Target, the enterobacterial protein TusB: MLHTLRHSPFQCDFSALLRMLGPDDDLLMLEDGVIAALSATESLRALQASGAALFALGDDLVARGLSRYIPVEIRLVDYNGFVALAVKNPQQMVW

Starting binder, a nanobody of 114 residues: QVQLVESGGGLVQVGGSLRLSCVVSGSISNIFGIGWYRQAPGKRREMVADIFSSGYTDYAGSVKGRFTISRDNAKKTSYLQMNNVKPEDTGVYYCRLFSDDIYWGQGTQVTVSS

The site on TusB combines strand residues (Phe55 and Arg75 to Val77), helical residues (including Val62, Ser67, Arg68, Gly81 and Leu85) and loop residues such as Val72 to Ile74. The nanobody's CDR3 pairs backbone to backbone with target Leu76, CDR2 faces Val62, Ser67 and Arg68, and CDR1 and the framework add further packing. Residues are numbered sequentially along each chain, without an antibody numbering scheme.

Every structure and outcome here comes from a model, and none has been checked by experiment. Each step changes the binder and is compared with the running best, initially the starting design.

The first step combines Arg96His and Asp100Gln in CDR3. Arg96 lies against target Val72 and hydrogen-bonds to the backbone of Pro71 and Ile74, while Asp100 pairs with the Leu76 backbone. The predicted effect is strongly negative. The model cannot place the variant reliably, and although losing the arginine's bonds is a plausible cause, either change could be responsible.

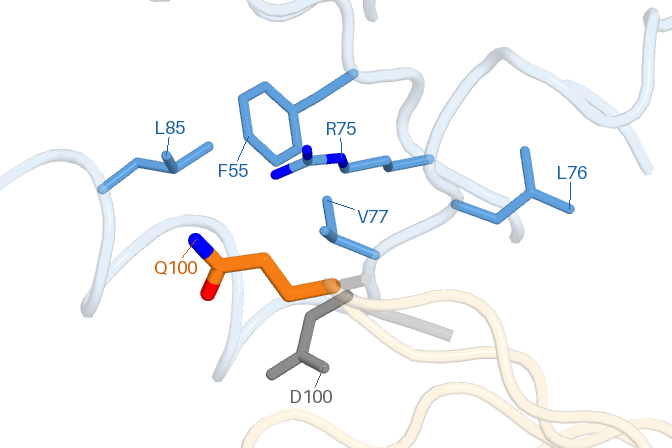
Asp100Gln near target Arg75, Leu76 and Val77, with the old side chain gray, the new one orange and target residues blue. These views use one predicted model apiece and draw its polar contacts as dashes; the text counts only contacts that most of the models share.

Next come Phe32Leu in CDR1 and Asp100Leu in CDR3. Phe32 rests on target Gly58, Asp59, Val62 and Leu76, and Asp100 makes the backbone pairing just described. This variant is predicted to bind far better and becomes the running best.

Leu32 now meets Leu76, Val77 and Asp78. Leu100 settles against Phe55, Val77, Gly81 and Leu85, with a backbone hydrogen bond to Arg75. Elsewhere, binder Asn30 reaches Asn80 and Gly81, and binder Asp101 loses its salt bridge to Arg75. Covering a nonpolar patch probably helps, but the two changes share the credit.

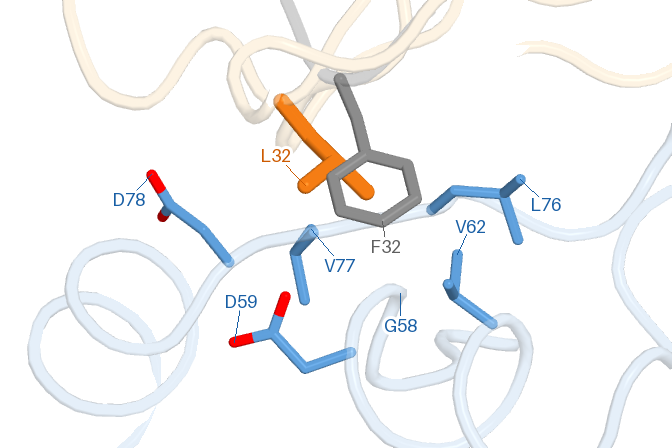
Phe32Leu among target Gly58, Asp59, Val62, Leu76, Val77 and Asp78.

Leu100Gln puts an amide in place of the leucine on that patch. It comes out far behind in the prediction, with no dependable binding arrangement. Since only position 100 differs, the leucine matters in this design, probably because Phe55, Val77 and Leu85 offer a polar side chain little in return for shedding water.

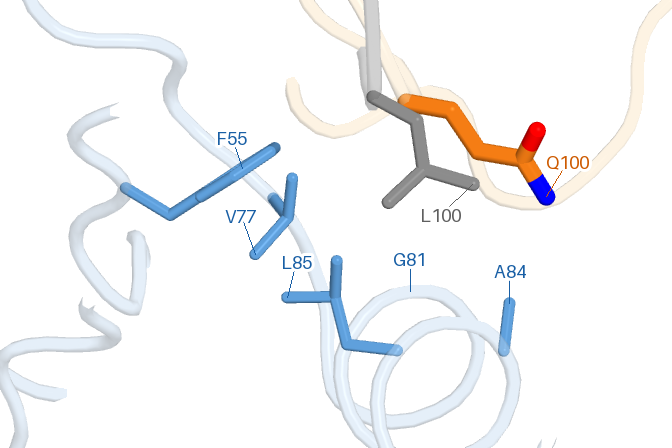
Leu100Gln, overlaid on the earlier pose, near target Phe55, Val77 and Leu85.

In CDR2, Phe52Tyr adds a hydroxyl to a ring that touches target Val62 and Ser67. The prediction is essentially unchanged, so Phe52 stays. Tyrosine keeps the contact with Val62 but not Ser67, and its hydroxyl seems to be tolerated without adding anything.

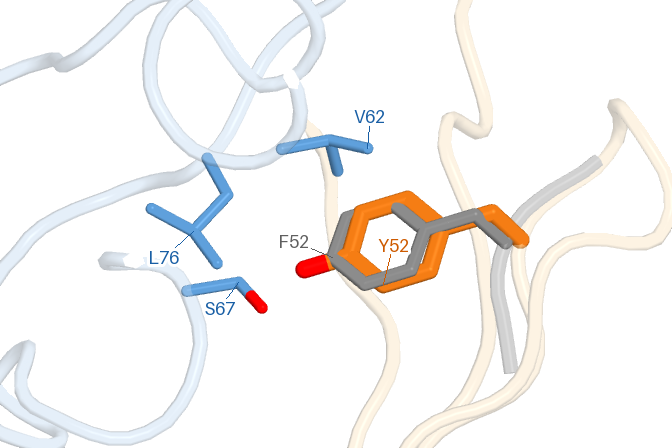
Phe52Tyr beside target Val62, Ser67 and Leu76.

Leu32Lys is then paired with Asp58Ala. Leu32 lies along target Leu76 to Asp78, while Asp58, in CDR2, hydrogen-bonds to Ser67 and forms a salt bridge with Arg68. The pair is predicted to bind much worse, and its placement is uncertain. A charge beside nonpolar residues could be costly, as could a missing salt bridge, and this step cannot separate them.

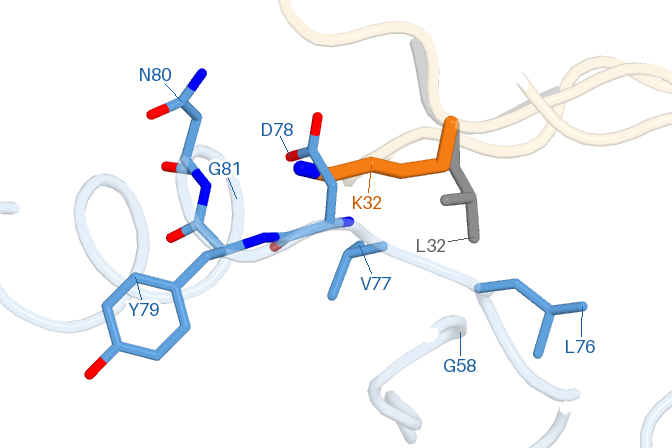
Leu32Lys, overlaid on the earlier pose, near target Leu76, Val77 and Asp78.

Asp50His alters a CDR2 residue that only grazes target Ser67. The predicted effect is positive, and His50 joins the running best. Histidine also just brushes Ser67, but binder Asp58 gains a hydrogen bond to the Arg68 backbone. The benefit may therefore be indirect, as the contacts of position 50 itself do not explain it.

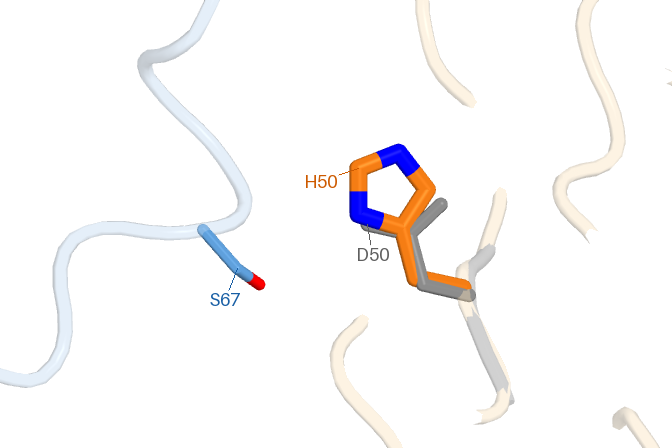
Asp50His next to target Ser67.

Tyr56Gly removes a CDR2 side chain that leans on target Val62. In the prediction, this design falls far behind. Glycine keeps no lasting contact with the target, so the likely cost is lost cover over the valine, perhaps along with a more flexible loop.

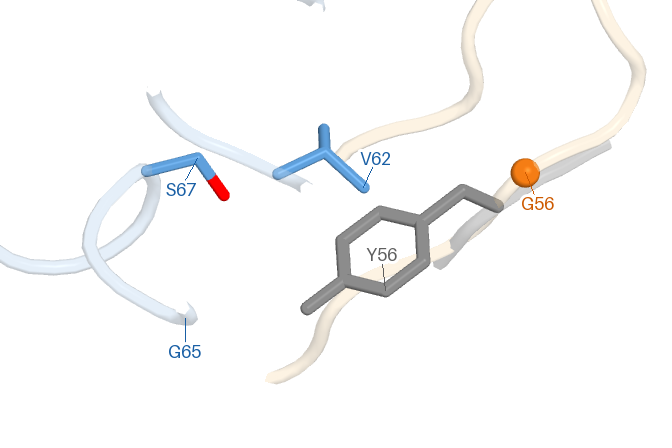
Tyr56Gly near target Val62, Gly65 and Ser67.

Leu100Arg brings a long, positively charged side chain to the place where leucine meets target Phe55, Val77, Gly81 and Leu85. Predicted binding is much worse, and the model finds no convincing complex. As with glutamine, a polar end group appears ill suited to this surface.

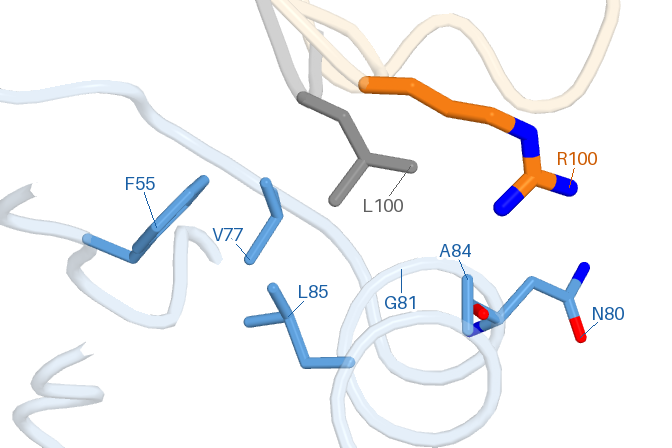
Leu100Arg, overlaid on the earlier pose, near target Phe55, Val77 and Leu85.

Tyr56Asn exchanges the ring on target Val62 for a small amide. The predicted effect is negative, though milder than with glycine. Asn56 only skims Asp59 and Val62, and other binder contacts shift. Ser53 gains a hydrogen bond to target Asp78, for example, while Leu32 leaves Leu76 and Asp58 loses its bond to the Arg68 backbone. Asparagine seems too small and polar to replace the ring.

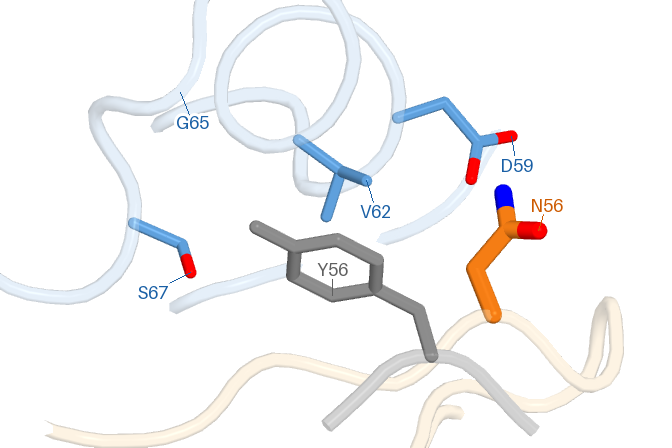
Tyr56Asn near target Asp59, Val62, Gly65 and Ser67.

Arg96Asn and Leu100Glu arrive together. In the running best, Arg96 touches target Val72 and bonds to the backbone of Val72 and Ile74, while Leu100 covers the patch around Val77. The variant comes out far behind in the prediction and has no reliable placement. Glutamate fits the pattern of polar replacements for Leu100, but the shorter side chain at 96 may also contribute.

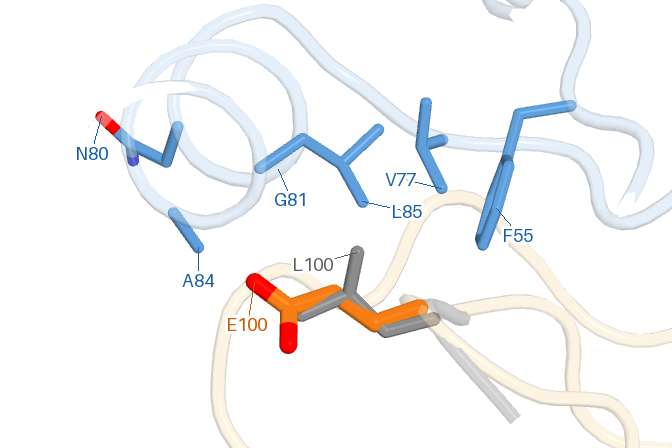
Leu100Glu, overlaid on the earlier pose, near target Phe55, Val77 and Leu85.

Phe52Ile substitutes a branched aliphatic side chain for the ring, which now contacts target Val62, Ser67 and Leu76. The predicted effect is strongly negative, and the binder's position becomes uncertain. Isoleucine is also hydrophobic, so the ring's size or flat shape probably matters.

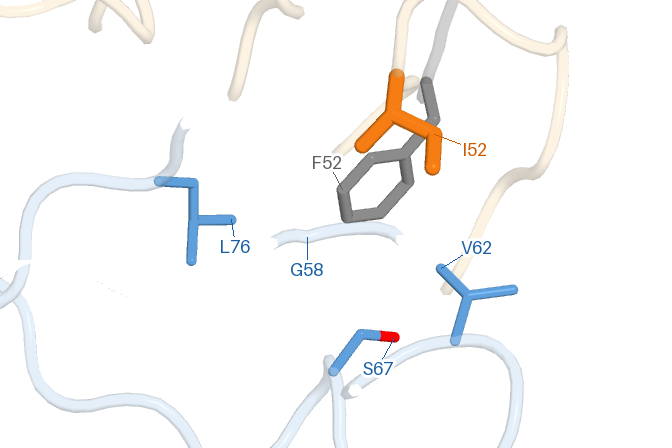
Phe52Ile among target Gly58, Val62, Ser67 and Leu76.

In CDR3, Ile102Leu moves the branch point of a side chain that lies against target Arg75. The prediction hardly moves, and the change is not kept. Leucine makes the same contact, which suggests that the exact branching is unimportant here.

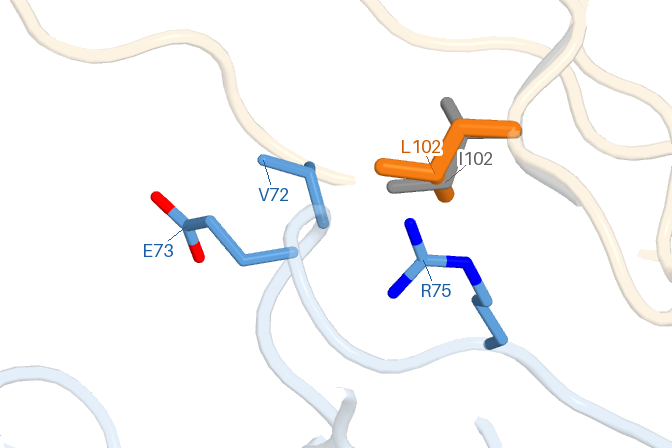
Ile102Leu beside target Val72, Glu73 and Arg75.

Leu32Tyr and Arg96Trp introduce aromatic rings where leucine meets target Leu76 to Asp78 and arginine bonds to the backbone of Val72 and Ile74. Together they are predicted to bind far worse, with no trustworthy model of the complex. Crowding at either position is possible, as is the loss of the arginine's hydrogen bonds.

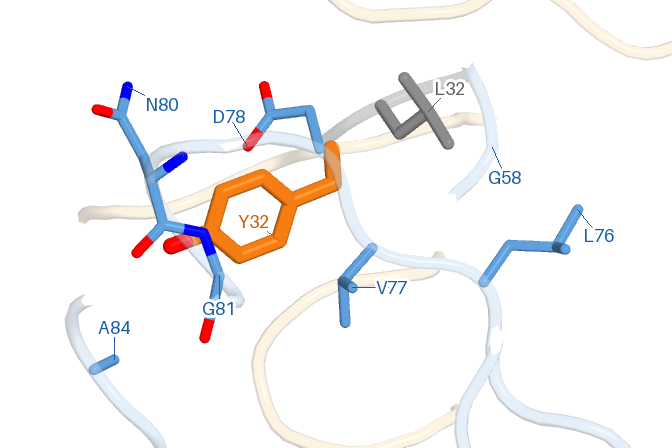
Leu32Tyr near target Leu76, Val77 and Asp78.

Phe52Thr places a small, partly polar residue where the ring spans target Val62, Ser67 and Leu76. This design lands far behind in the prediction. No clear binding arrangement emerges, and threonine presumably leaves too much of that space empty.

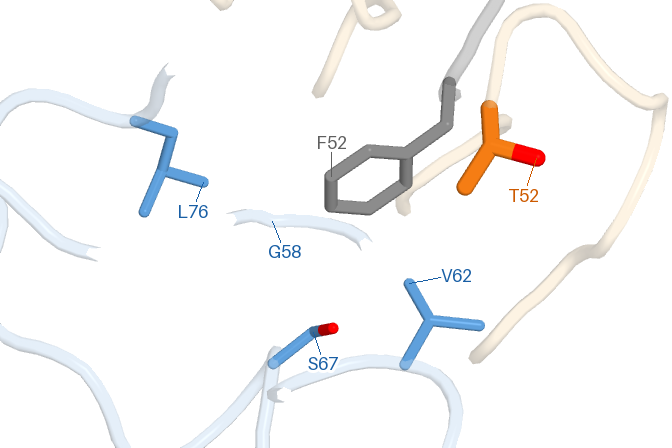
Phe52Thr among target Gly58, Val62, Ser67 and Leu76.

Phe52Met offers the same target residues a long, flexible, nonpolar side chain. Its predicted effect is strongly negative, and the model cannot settle on a complex. With tyrosine tolerated and isoleucine, threonine and methionine all disfavored, position 52 appears to need an aromatic ring.

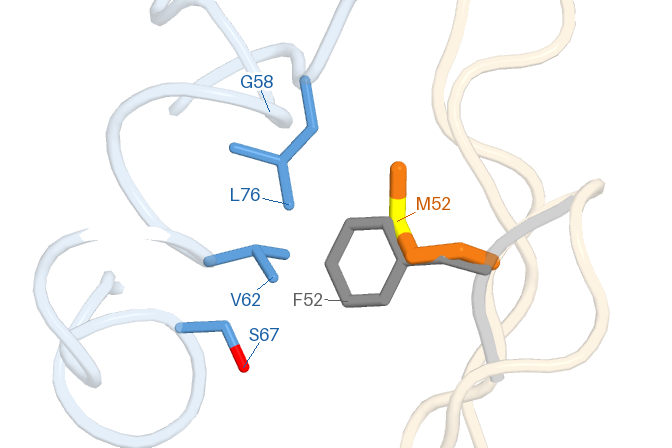
Phe52Met, overlaid on the earlier pose, among target Val62, Ser67 and Leu76.

Ile102Trp puts a broad indole in place of the isoleucine resting on target Arg75. It is predicted to bind better and becomes the running best. Trp102 keeps Arg75 and also reaches Glu73. Elsewhere in the binder, His50 takes over the hydrogen bond to target Ser67 from Asp58, which now simply rests against that serine, and Arg96 stops packing against Val72. The indole probably helps by covering more surface than isoleucine or leucine, and aromatic rings often pair well with arginine.

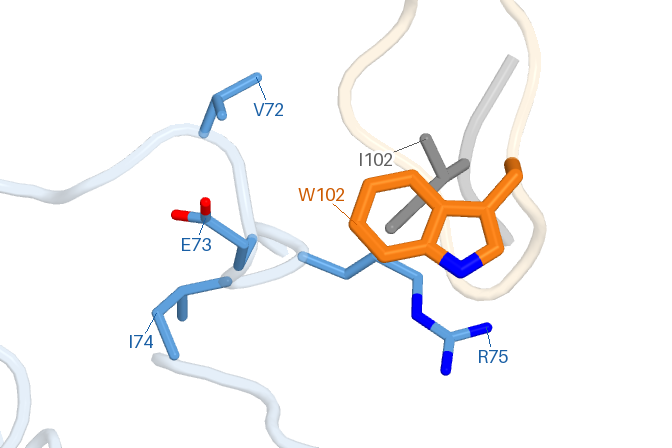
Ile102Trp beside target Val72, Glu73, Ile74 and Arg75.

Leu32Lys returns, this time with Phe98Leu in CDR3. Both old side chains touch target Leu76, and Leu32 also meets Val77 and Asp78. The prediction puts the pair far behind, without a credible placement. Both may weaken the nonpolar cover on Leu76. Lysine at 32 has now appeared in two poor designs, though never alone.

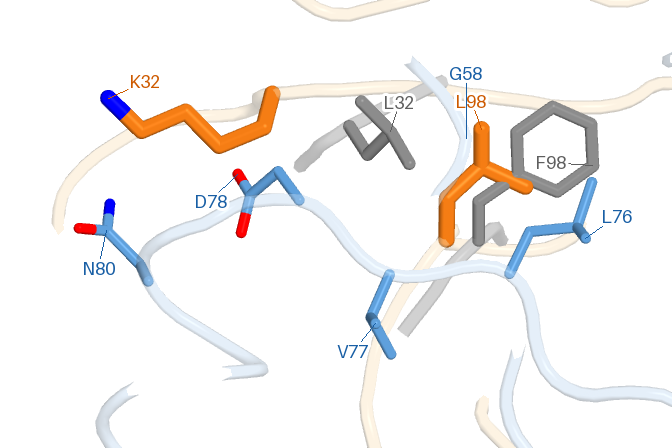
Leu32Lys and Phe98Leu near target Leu76, Val77 and Asp78.

Asp58Tyr replaces the aspartate that lies against target Ser67 and holds Arg68 through a salt bridge and a bond to its backbone. The variant is predicted to bind much worse and cannot be positioned reliably. Tyrosine has no charge to sustain the salt bridge, and its bulk may not fit.

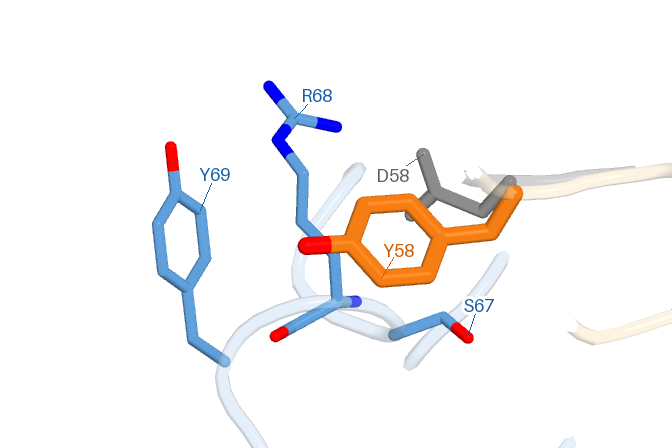
Asp58Tyr, overlaid on the earlier pose, near target Ser67, Arg68 and Tyr69.

Tyr56Phe takes the hydroxyl off the ring that leans on target Val62. The predicted effect is about neutral, and Tyr56 is retained. Phenylalanine keeps the valine contact, which, taken with glycine and asparagine, suggests that the ring does the useful work.

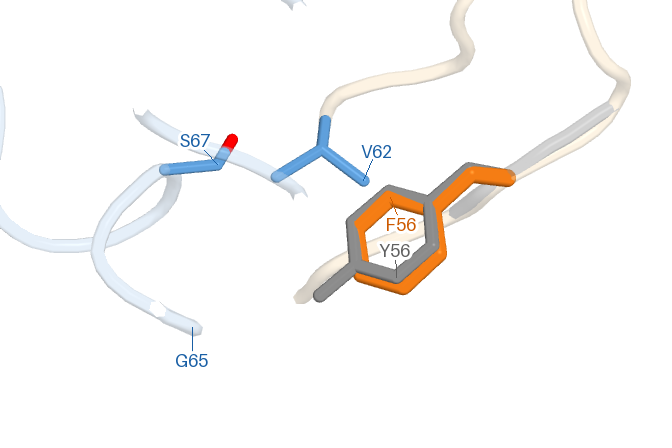
Tyr56Phe near target Val62, Gly65 and Ser67.

The best design overall carries Phe32Leu, Asp50His, Asp100Leu and Ile102Trp. It is predicted to bind far better than the start, and the model is confident of its interface.

Its sequence is: QVQLVESGGGLVQVGGSLRLSCVVSGSISNILGIGWYRQAPGKRREMVAHIFSSGYTDYAGSVKGRFTISRDNAKKTSYLQMNNVKPEDTGVYYCRLFSLDWYWGQGTQVTVSS

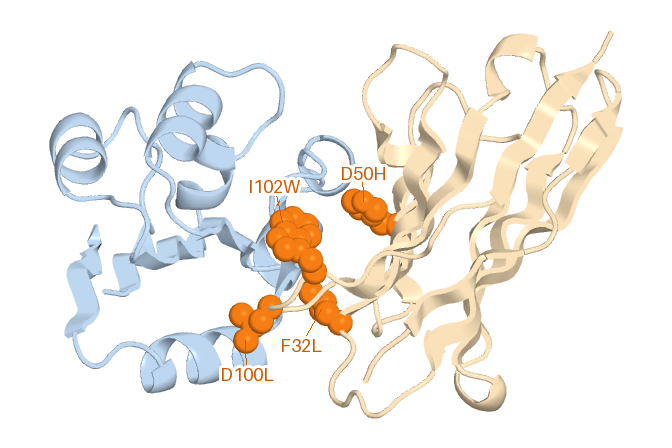
The final complex, with TusB pale blue, the binder pale orange and the side chains that differ from the start as orange spheres.

For this site, the predictions favor a binder that pairs its CDR3 backbone with the target strand at Arg75 and Leu76 and covers the nonpolar surface around it. They favor leucine at binder position 100 against Phe55, Val77 and Leu85, aromatic rings at 52 and 56 against Val62, and tryptophan at 102 across Glu73 and Arg75. On the polar side, they favor Asp58 opposite Arg68 and His50 beside Ser67. Binder Leu32, Arg96 and Phe98 also carry contacts and look worth keeping, although none was changed alone.

The changes to avoid, by these predictions, are polar or charged replacements for Leu100, the loss of the ring at 52 or 56, and a bulky uncharged residue in place of Asp58.